A tryptophan on one of the target's helices marks this binding site, with more aromatic side chains on one side and a cluster of lysines and arginine on the other. The target is a DUF3310 domain-containing protein, and the binder is a helical minibinder of 93 residues.

Target sequence: MTEEKINHPAHYNQLPHEVIEIVADRDFCSGNVVKYLMRAPYKGNAVDDLKKARWYLIWLLEHNYPIGSRDLYHKEYRMTCENANAISGPGAGEISKAIKLFVSGYGEEALAAIDKAIDEQESEK

Starting binder: SSDERVEELLKELDEVLEEIKKAPKEDKKELYAELQKVLLEIIELYFKLSSGLRERVKEAIRKVLKEYGVPDEWIEDAVEDAVEEAEAIYRSQ

All structures and binding outcomes here come from computation, not measurement. Each mutant is built on and compared with the reference, the best design so far. Swapped residues belong to the binder, and the residues they touch belong to the target.

## Mutant 1: Tyr32Met, Trp74Glu, Asp77Trp

In helix 2, Tyr32 lies against Trp59 and Tyr65. In helix 4, Trp74 covers Lys51, Lys52 and Trp55, while Asp77 pairs with Lys52. For this mutant, predicted association is strongly disfavored relative to the reference. No reliable bound arrangement emerges, perhaps because aromatic packing and a salt bridge are disturbed together.

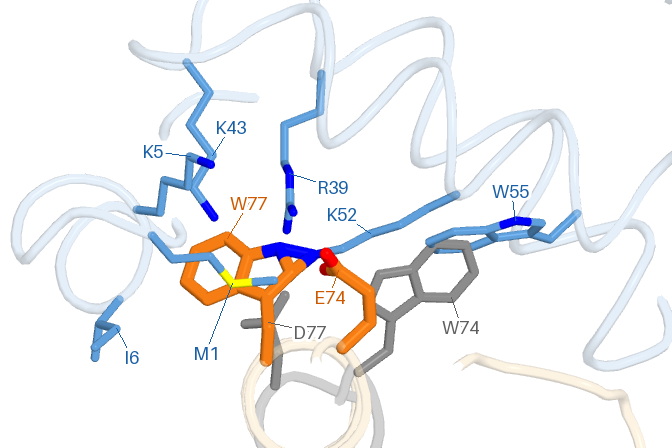
Asp77Trp and Trp74Glu with the target's Lys52 and Trp55, showing old side chains in gray, new ones in orange and target residues in blue. Dashes in these pictures mark polar contacts in a single prediction; only those that persist from model to model count as bonds in the text.

## Mutant 2: Pro71Leu, Arg91Tyr

Pro71, in the loop before helix 4, rests on Trp55, and Arg91, near the binder's end, touches Ile6. Modelled binding is impaired. Leu71 still meets Trp55, but Tyr91 only grazes His11. The cost may lie in the lost Ile6 contact or in a loop no longer stiffened by proline.

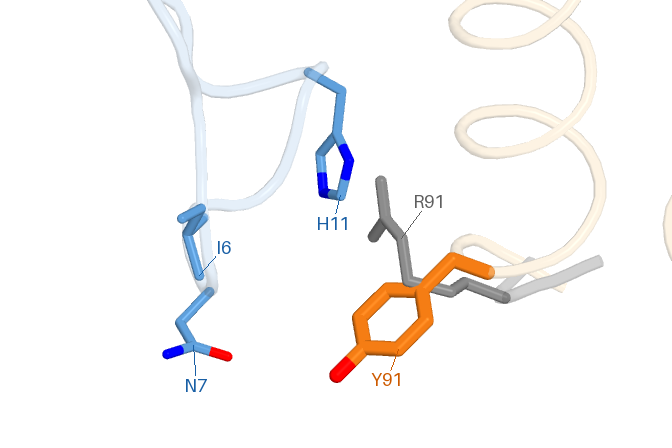
Arg91Tyr with the target's Ile6, Asn7 and His11.

## Mutant 3: Leu40Lys, Tyr68Met, Val70Ala

Leu40 in helix 2 hardly reaches Ala24. Tyr68 in helix 3 contacts Phe28, Cys29 and Trp59, and the loop's Val70 contacts Trp55 and Tyr56. The computed interaction benefits greatly, and this mutant becomes the reference.

Lys40 hydrogen-bonds to the backbone of Val23, Ala24 and Arg26, where a target helix ends. Exposed carbonyls at a helix end suit an ammonium group, which may explain part of the gain. Flexible Met68 fits against Cys29, Trp55 and Trp59, keeping a backbone hydrogen bond to the last, and Ala70 stays on Trp55.

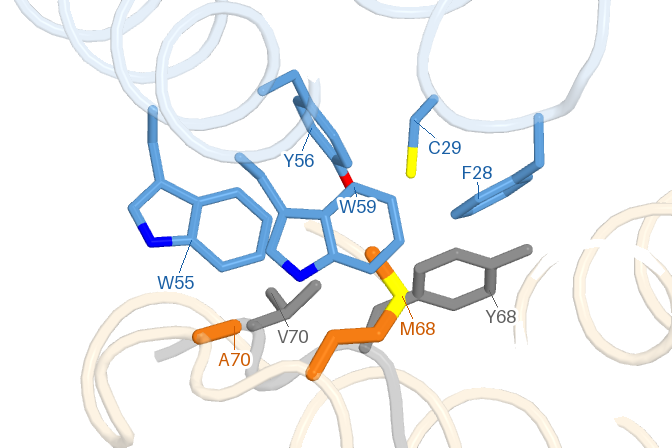
Tyr68Met and Val70Ala with the target's Cys29, Trp55, Tyr56 and Trp59.

## Mutant 4: Lys40Asn, Met68Pro

These swaps replace the lysine bonded to the target's backbone and the methionine between its tryptophans. Association is predicted to be far less favorable than for the reference. The binder shifts, Asn40 lands on Ile20, and Pro68 misses Trp55. Asparagine is probably too short for lysine's role, and proline may distort helix 3.

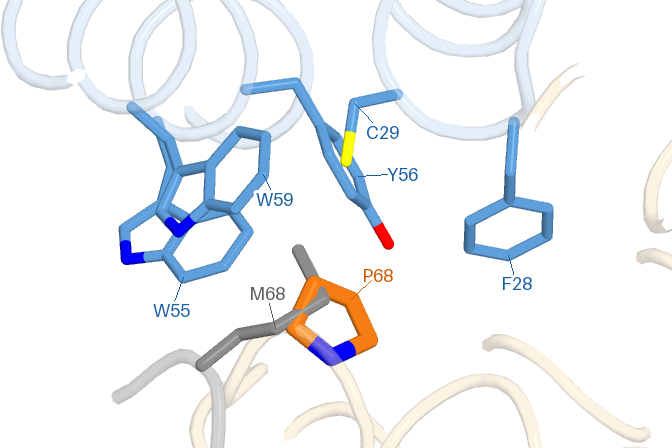
Met68Pro with the target's Phe28, Cys29, Trp55 and Trp59.

## Mutant 5: Lys29Phe, Tyr32Leu, Ala33Pro

Along helix 2, Lys29 hydrogen-bonds to Asn64 and Tyr65, Tyr32 touches Trp59 and His63, and Ala33 has a backbone hydrogen bond with Tyr65. Predicted binding is severely impaired. All three replacements still pack, but those hydrogen bonds vanish. Nonpolar contact seems a poor substitute along this target loop, and proline may also strain the binder's helix.

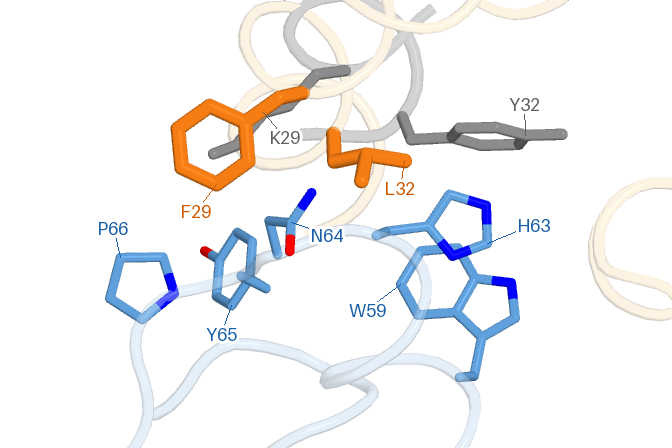
Lys29Phe and Tyr32Leu with the target's Trp59, His63, Asn64 and Tyr65.

## Mutant 6: Trp74Leu, Ile89Trp, Ser92Ala

Trp74 lies on Lys52 and Trp55. Farther along helix 4, Ile89 touches Ile20, which Ser92 only brushes. The modelled interaction is essentially unaffected, so the reference stays. Leu74 keeps both partners, Trp89 adds Ala24, and Ala92 makes no lasting contact. Position 74 may need hydrophobic surface more than tryptophan itself.

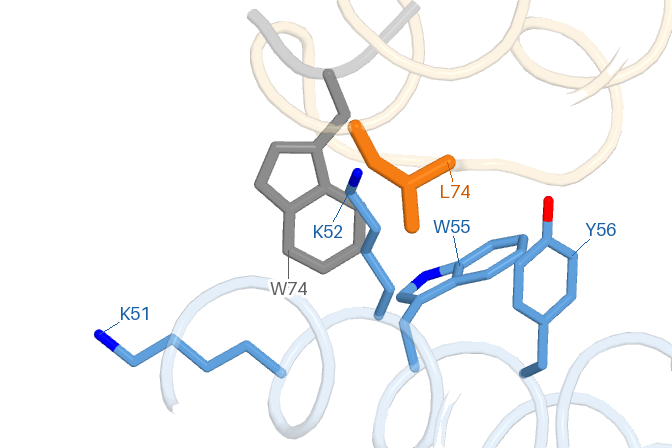
Trp74Leu with the target's Lys51, Lys52 and Trp55.

## Mutant 7: Ile43Val, Asp81Glu

Ile43 in helix 2 leans on Phe28. Asp81 in helix 4 hydrogen-bonds to Tyr36 and forms salt bridges with Arg39 and Lys52. Computed association is heavily disfavored against the reference. Glu81 keeps those bonds but sits near negatively charged Asp49, while the shorter Val43 loses Phe28. Lost packing, charge repulsion or both could be responsible.

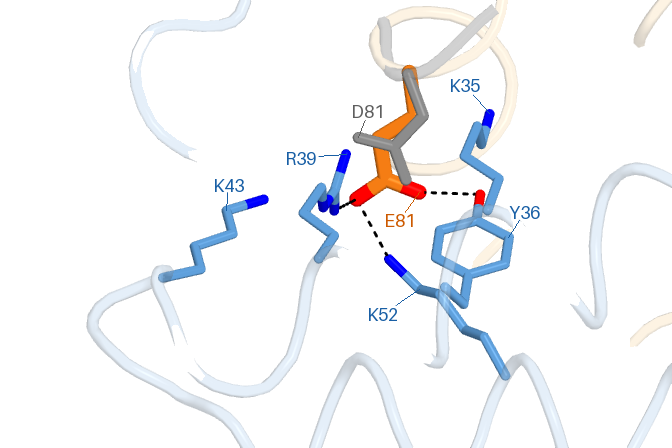
Asp81Glu with the target's Tyr36, Arg39 and Lys52.

## Mutant 8: Lys40Leu, Pro71Ala

Position 40 trades its backbone-binding lysine for the original leucine, and position 71 gives up the proline on Trp55. Binding is expected to weaken. Leu40 touches Asp27 but has no side-chain donor for the carbonyls, and Ala71 loses steady contact. Both losses plausibly matter.

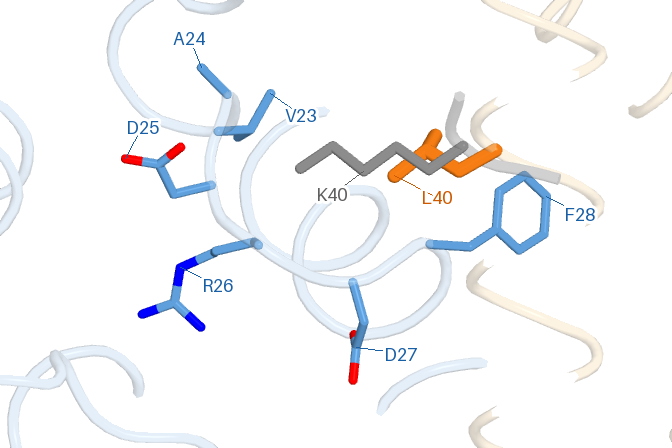
Lys40Leu with the target's Val23, Ala24, Arg26 and Asp27.

## Mutant 9: Tyr32Phe, Trp74Asp, Ser92Arg

Tyr32 contacts Trp59 and His63, Trp74 contacts Lys52 and Trp55, and Ser92 skims Ile20. The predicted interaction suffers. Phe32 keeps only Trp59, Arg92 finds Glu21, and Asp74 has no stable partner. Despite the nearby lysines, a short acid appears unable to replace hydrophobic packing at 74.

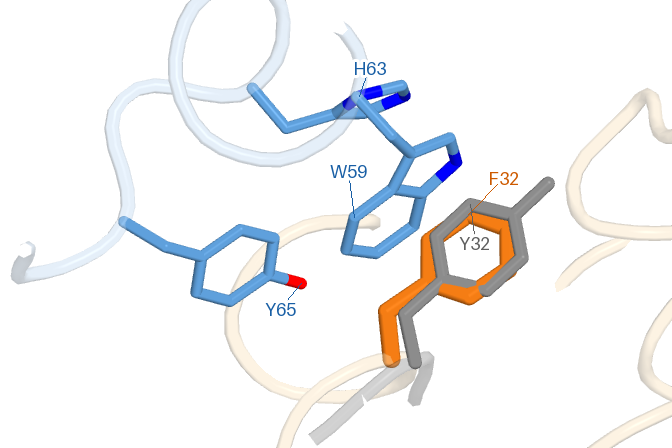
Tyr32Phe with the target's Trp59, His63 and Tyr65.

## Mutant 10: Glu44Lys, Ala82Met

Glu44 in helix 2 and Ala82 in helix 4 make only glancing contact, with Ala24 and Lys35 respectively. Modelled association is less favorable than the reference's. Lys44 gains a salt bridge to Asp25 and Met82 reaches Phe28, but the binder's Lys40 loses its bond to Ala24 and its Met68 leaves Cys29. The new contacts may come at the expense of better ones.

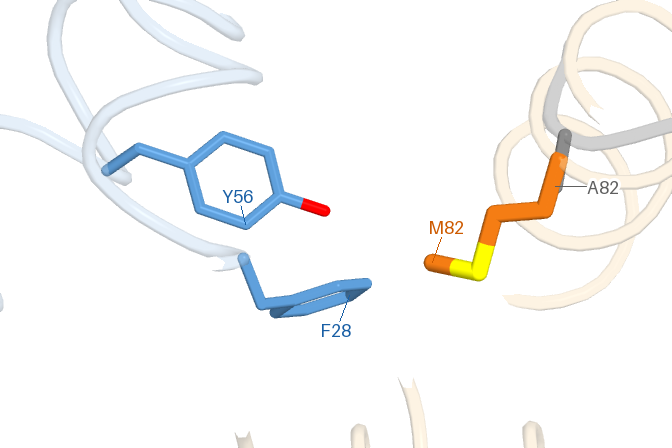
Ala82Met with the target's Phe28 and Tyr56.

## Mutant 11: Asp77Ser, Ala78Met

In the current reference, these helix 4 neighbors do little: Asp77 scarcely meets Lys52, and Ala78 just brushes Tyr36. Predicted binding improves, and this mutant is the new reference. Ser77 hydrogen-bonds to Lys52, while Met78 packs against Lys52, Trp55 and Tyr56, probably filling space that alanine leaves empty. The gain comes even though the binder's Asp81 now lies near Asp49, so that like-charge approach can apparently be tolerated.

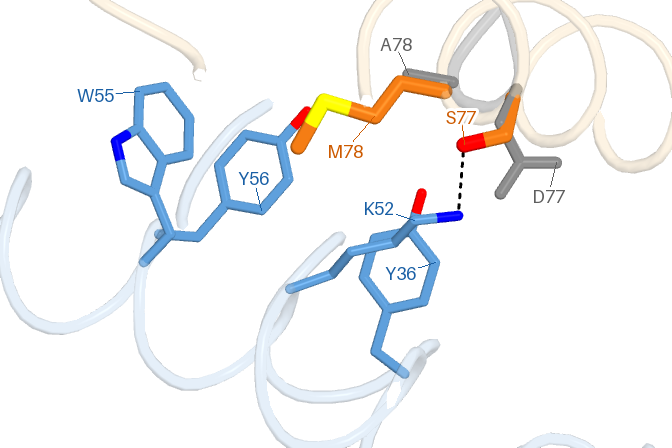
Ala78Met and Asp77Ser with the target's Lys52, Trp55 and Tyr56.

## Mutant 12: Tyr32Val, Leu65Phe, Gly69Met

Tyr32 sits on Trp59 and His63. Leu65 in helix 3 lightly touches Phe28 and Tyr56, and the loop's Gly69 grazes Trp55. The computed interaction weakens. Val32 keeps its partners and adds Tyr65, Phe65 packs on Phe28, and Met69 remains marginal. However, the binder's Lys29 loses its hydrogen bonds to Asn64 and Tyr65, a possible cause.

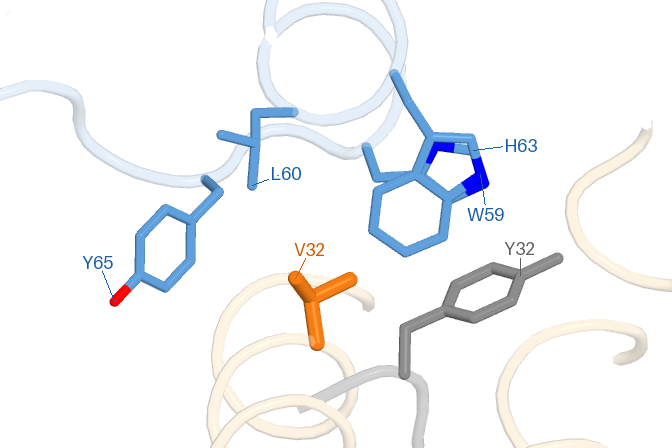
Tyr32Val with the target's Trp59, His63 and Tyr65.

## Mutant 13: Lys29Arg, Pro71Arg, Asp81Gly

Lys29 bonds to Asn64 and Tyr65, Pro71 rests on Trp55, and Asp81 engages Tyr36, Arg39 and Lys52. Predicted association is disfavored relative to the reference. Arg29 adds a bond to His63, but Arg71 loses Trp55, and Gly81 makes only a backbone hydrogen bond with Lys35. The losses likely outweigh the addition, and glycine may loosen helix 4.

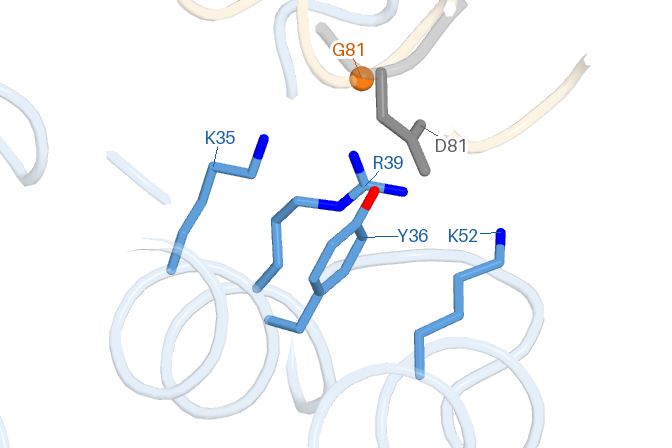
Asp81Gly with the target's Lys35, Tyr36, Arg39 and Lys52.

## Mutant 14: Asp81Asn, Glu85Gln

Both helix 4 acids become amides, removing Asp81's salt bridges to Arg39 and Lys52 and Glu85's to Lys35. Modelled binding is preserved, and the reference is kept. Asn81 hydrogen-bonds to Asn32, Lys35 and Arg39, Gln85 lies against Lys35, and the binder's Glu84 takes over the salt bridge to that lysine. This polar network seems able to rearrange around neutral side chains.

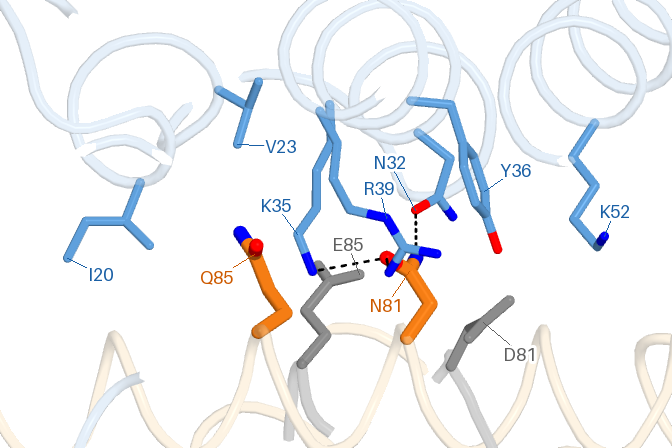
Asp81Asn and Glu85Gln with the target's Asn32, Lys35, Tyr36 and Arg39.

## Mutant 15: Gly69Gln, Trp74Tyr, Glu85Trp

Gly69 skims Trp55, Trp74 covers Lys51, Lys52 and Trp55, and Glu85 pairs with Lys35. The predicted interaction is little changed, so these swaps are not carried forward. Gln69 stays peripheral. Tyr74 leaves Trp55 but keeps the lysines and hydrogen-bonds to Asp48, while Trp85 spreads over Val19, Ile20, Val23 and Lys35. These gains may be offset by hydrogen bonds lost at the binder's Lys40 and Met68.

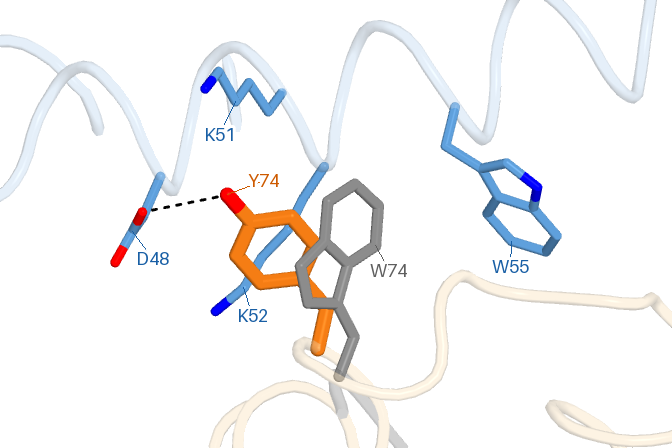
Trp74Tyr with the target's Asp48, Lys51, Lys52 and Trp55.

## Mutant 16: Ile43Trp, Met68Tyr, Gly69Asp

Ile43 touches Phe28, Met68 nestles among Cys29, Trp55, Tyr56 and Trp59, and Gly69 borders Trp55. Computed association falls far below the reference's. Trp43 loses Phe28, Asp69 adds little, and Tyr68 gives up Tyr56 and the bond to Trp59. The binder's Lys40 also lets go of Val23 and Arg26, suggesting that the bulkier residues unseat helix 2.

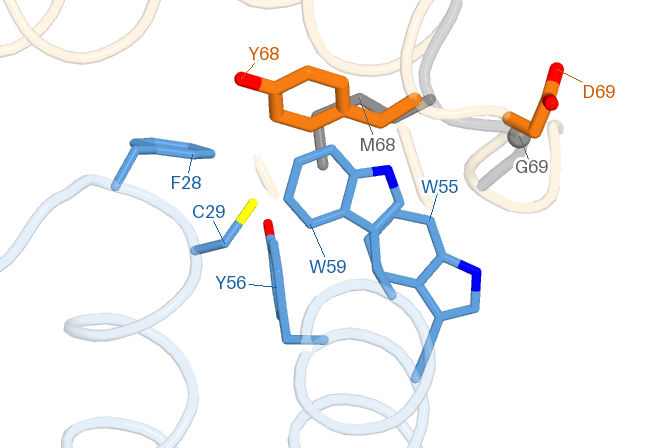
Met68Tyr and Gly69Asp with the target's Cys29, Trp55, Tyr56 and Trp59.

## Mutant 17: Leu65Ala, Pro71Val, Met78Glu

Leu65 lightly contacts Phe28 and Tyr56, Pro71 rests on Trp55, and Met78 lies against Lys52, Trp55 and Tyr56. Predicted binding is badly impaired, and no dependable complex appears. Burying a charge against the aromatic rings is a plausible cause, though the other swaps may contribute.

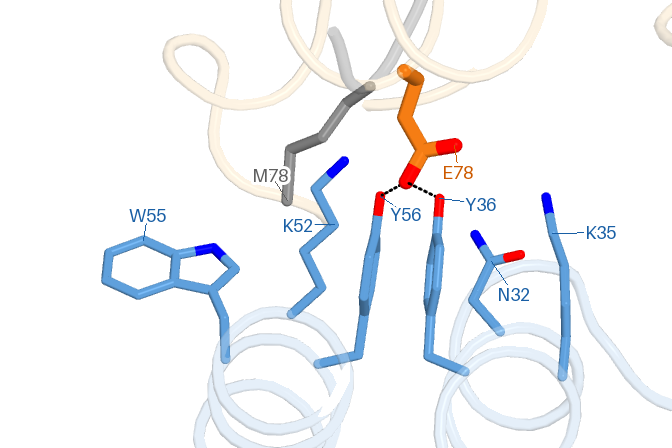
Met78Glu with the target's Lys52, Trp55 and Tyr56.

## What the target wants

The best design is mutant 11, carrying Leu40Lys, Tyr68Met, Val70Ala, Asp77Ser and Ala78Met. It has a confidently modelled interface and is predicted to bind far better than the start.

Final binder: SSDERVEELLKELDEVLEEIKKAPKEDKKELYAELQKVLKEIIELYFKLSSGLRERVKEAIRKVLKEMGAPDEWIESMVEDAVEEAEAIYRSQ

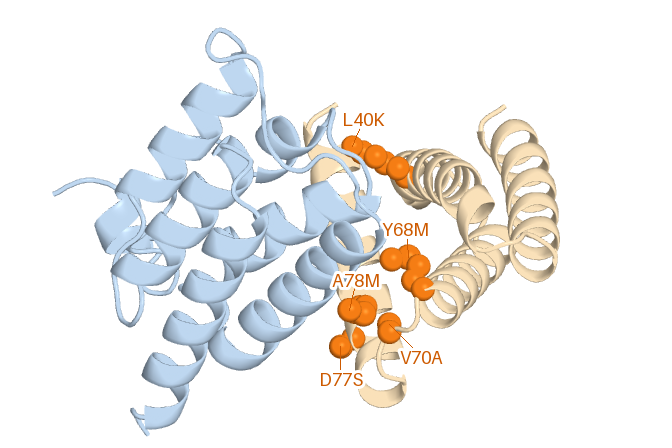
The final complex, with the target pale blue, the binder pale orange and side chains that differ from the start as orange spheres.

Because swaps always come in groups, each position's role is an inference. Around the target's Trp55, Tyr56 and Trp59, the predictions favor close, largely nonpolar packing from the binder: methionines at 68 and 78, alanine at 70, proline at 71 and tyrosine at 32. Position 74 suits a sizable hydrophobic or aromatic residue, and isoleucine at 43 fits the target's Phe28.

At the edges, they favor long hydrogen-bond donors, with binder Lys40 at the target's helix end and binder Lys29 along its Asn64–Tyr65 loop. Facing the basic cluster, they favor serine at 77 and aspartate at 81, although asparagine at 81 with glutamine at 85 does about as well.

The predictions argue against acids at 74 or 78, new prolines in helices, replacing Pro71 or Ile43, and extra packing that displaces the binder's hydrogen bonds to the target's backbone.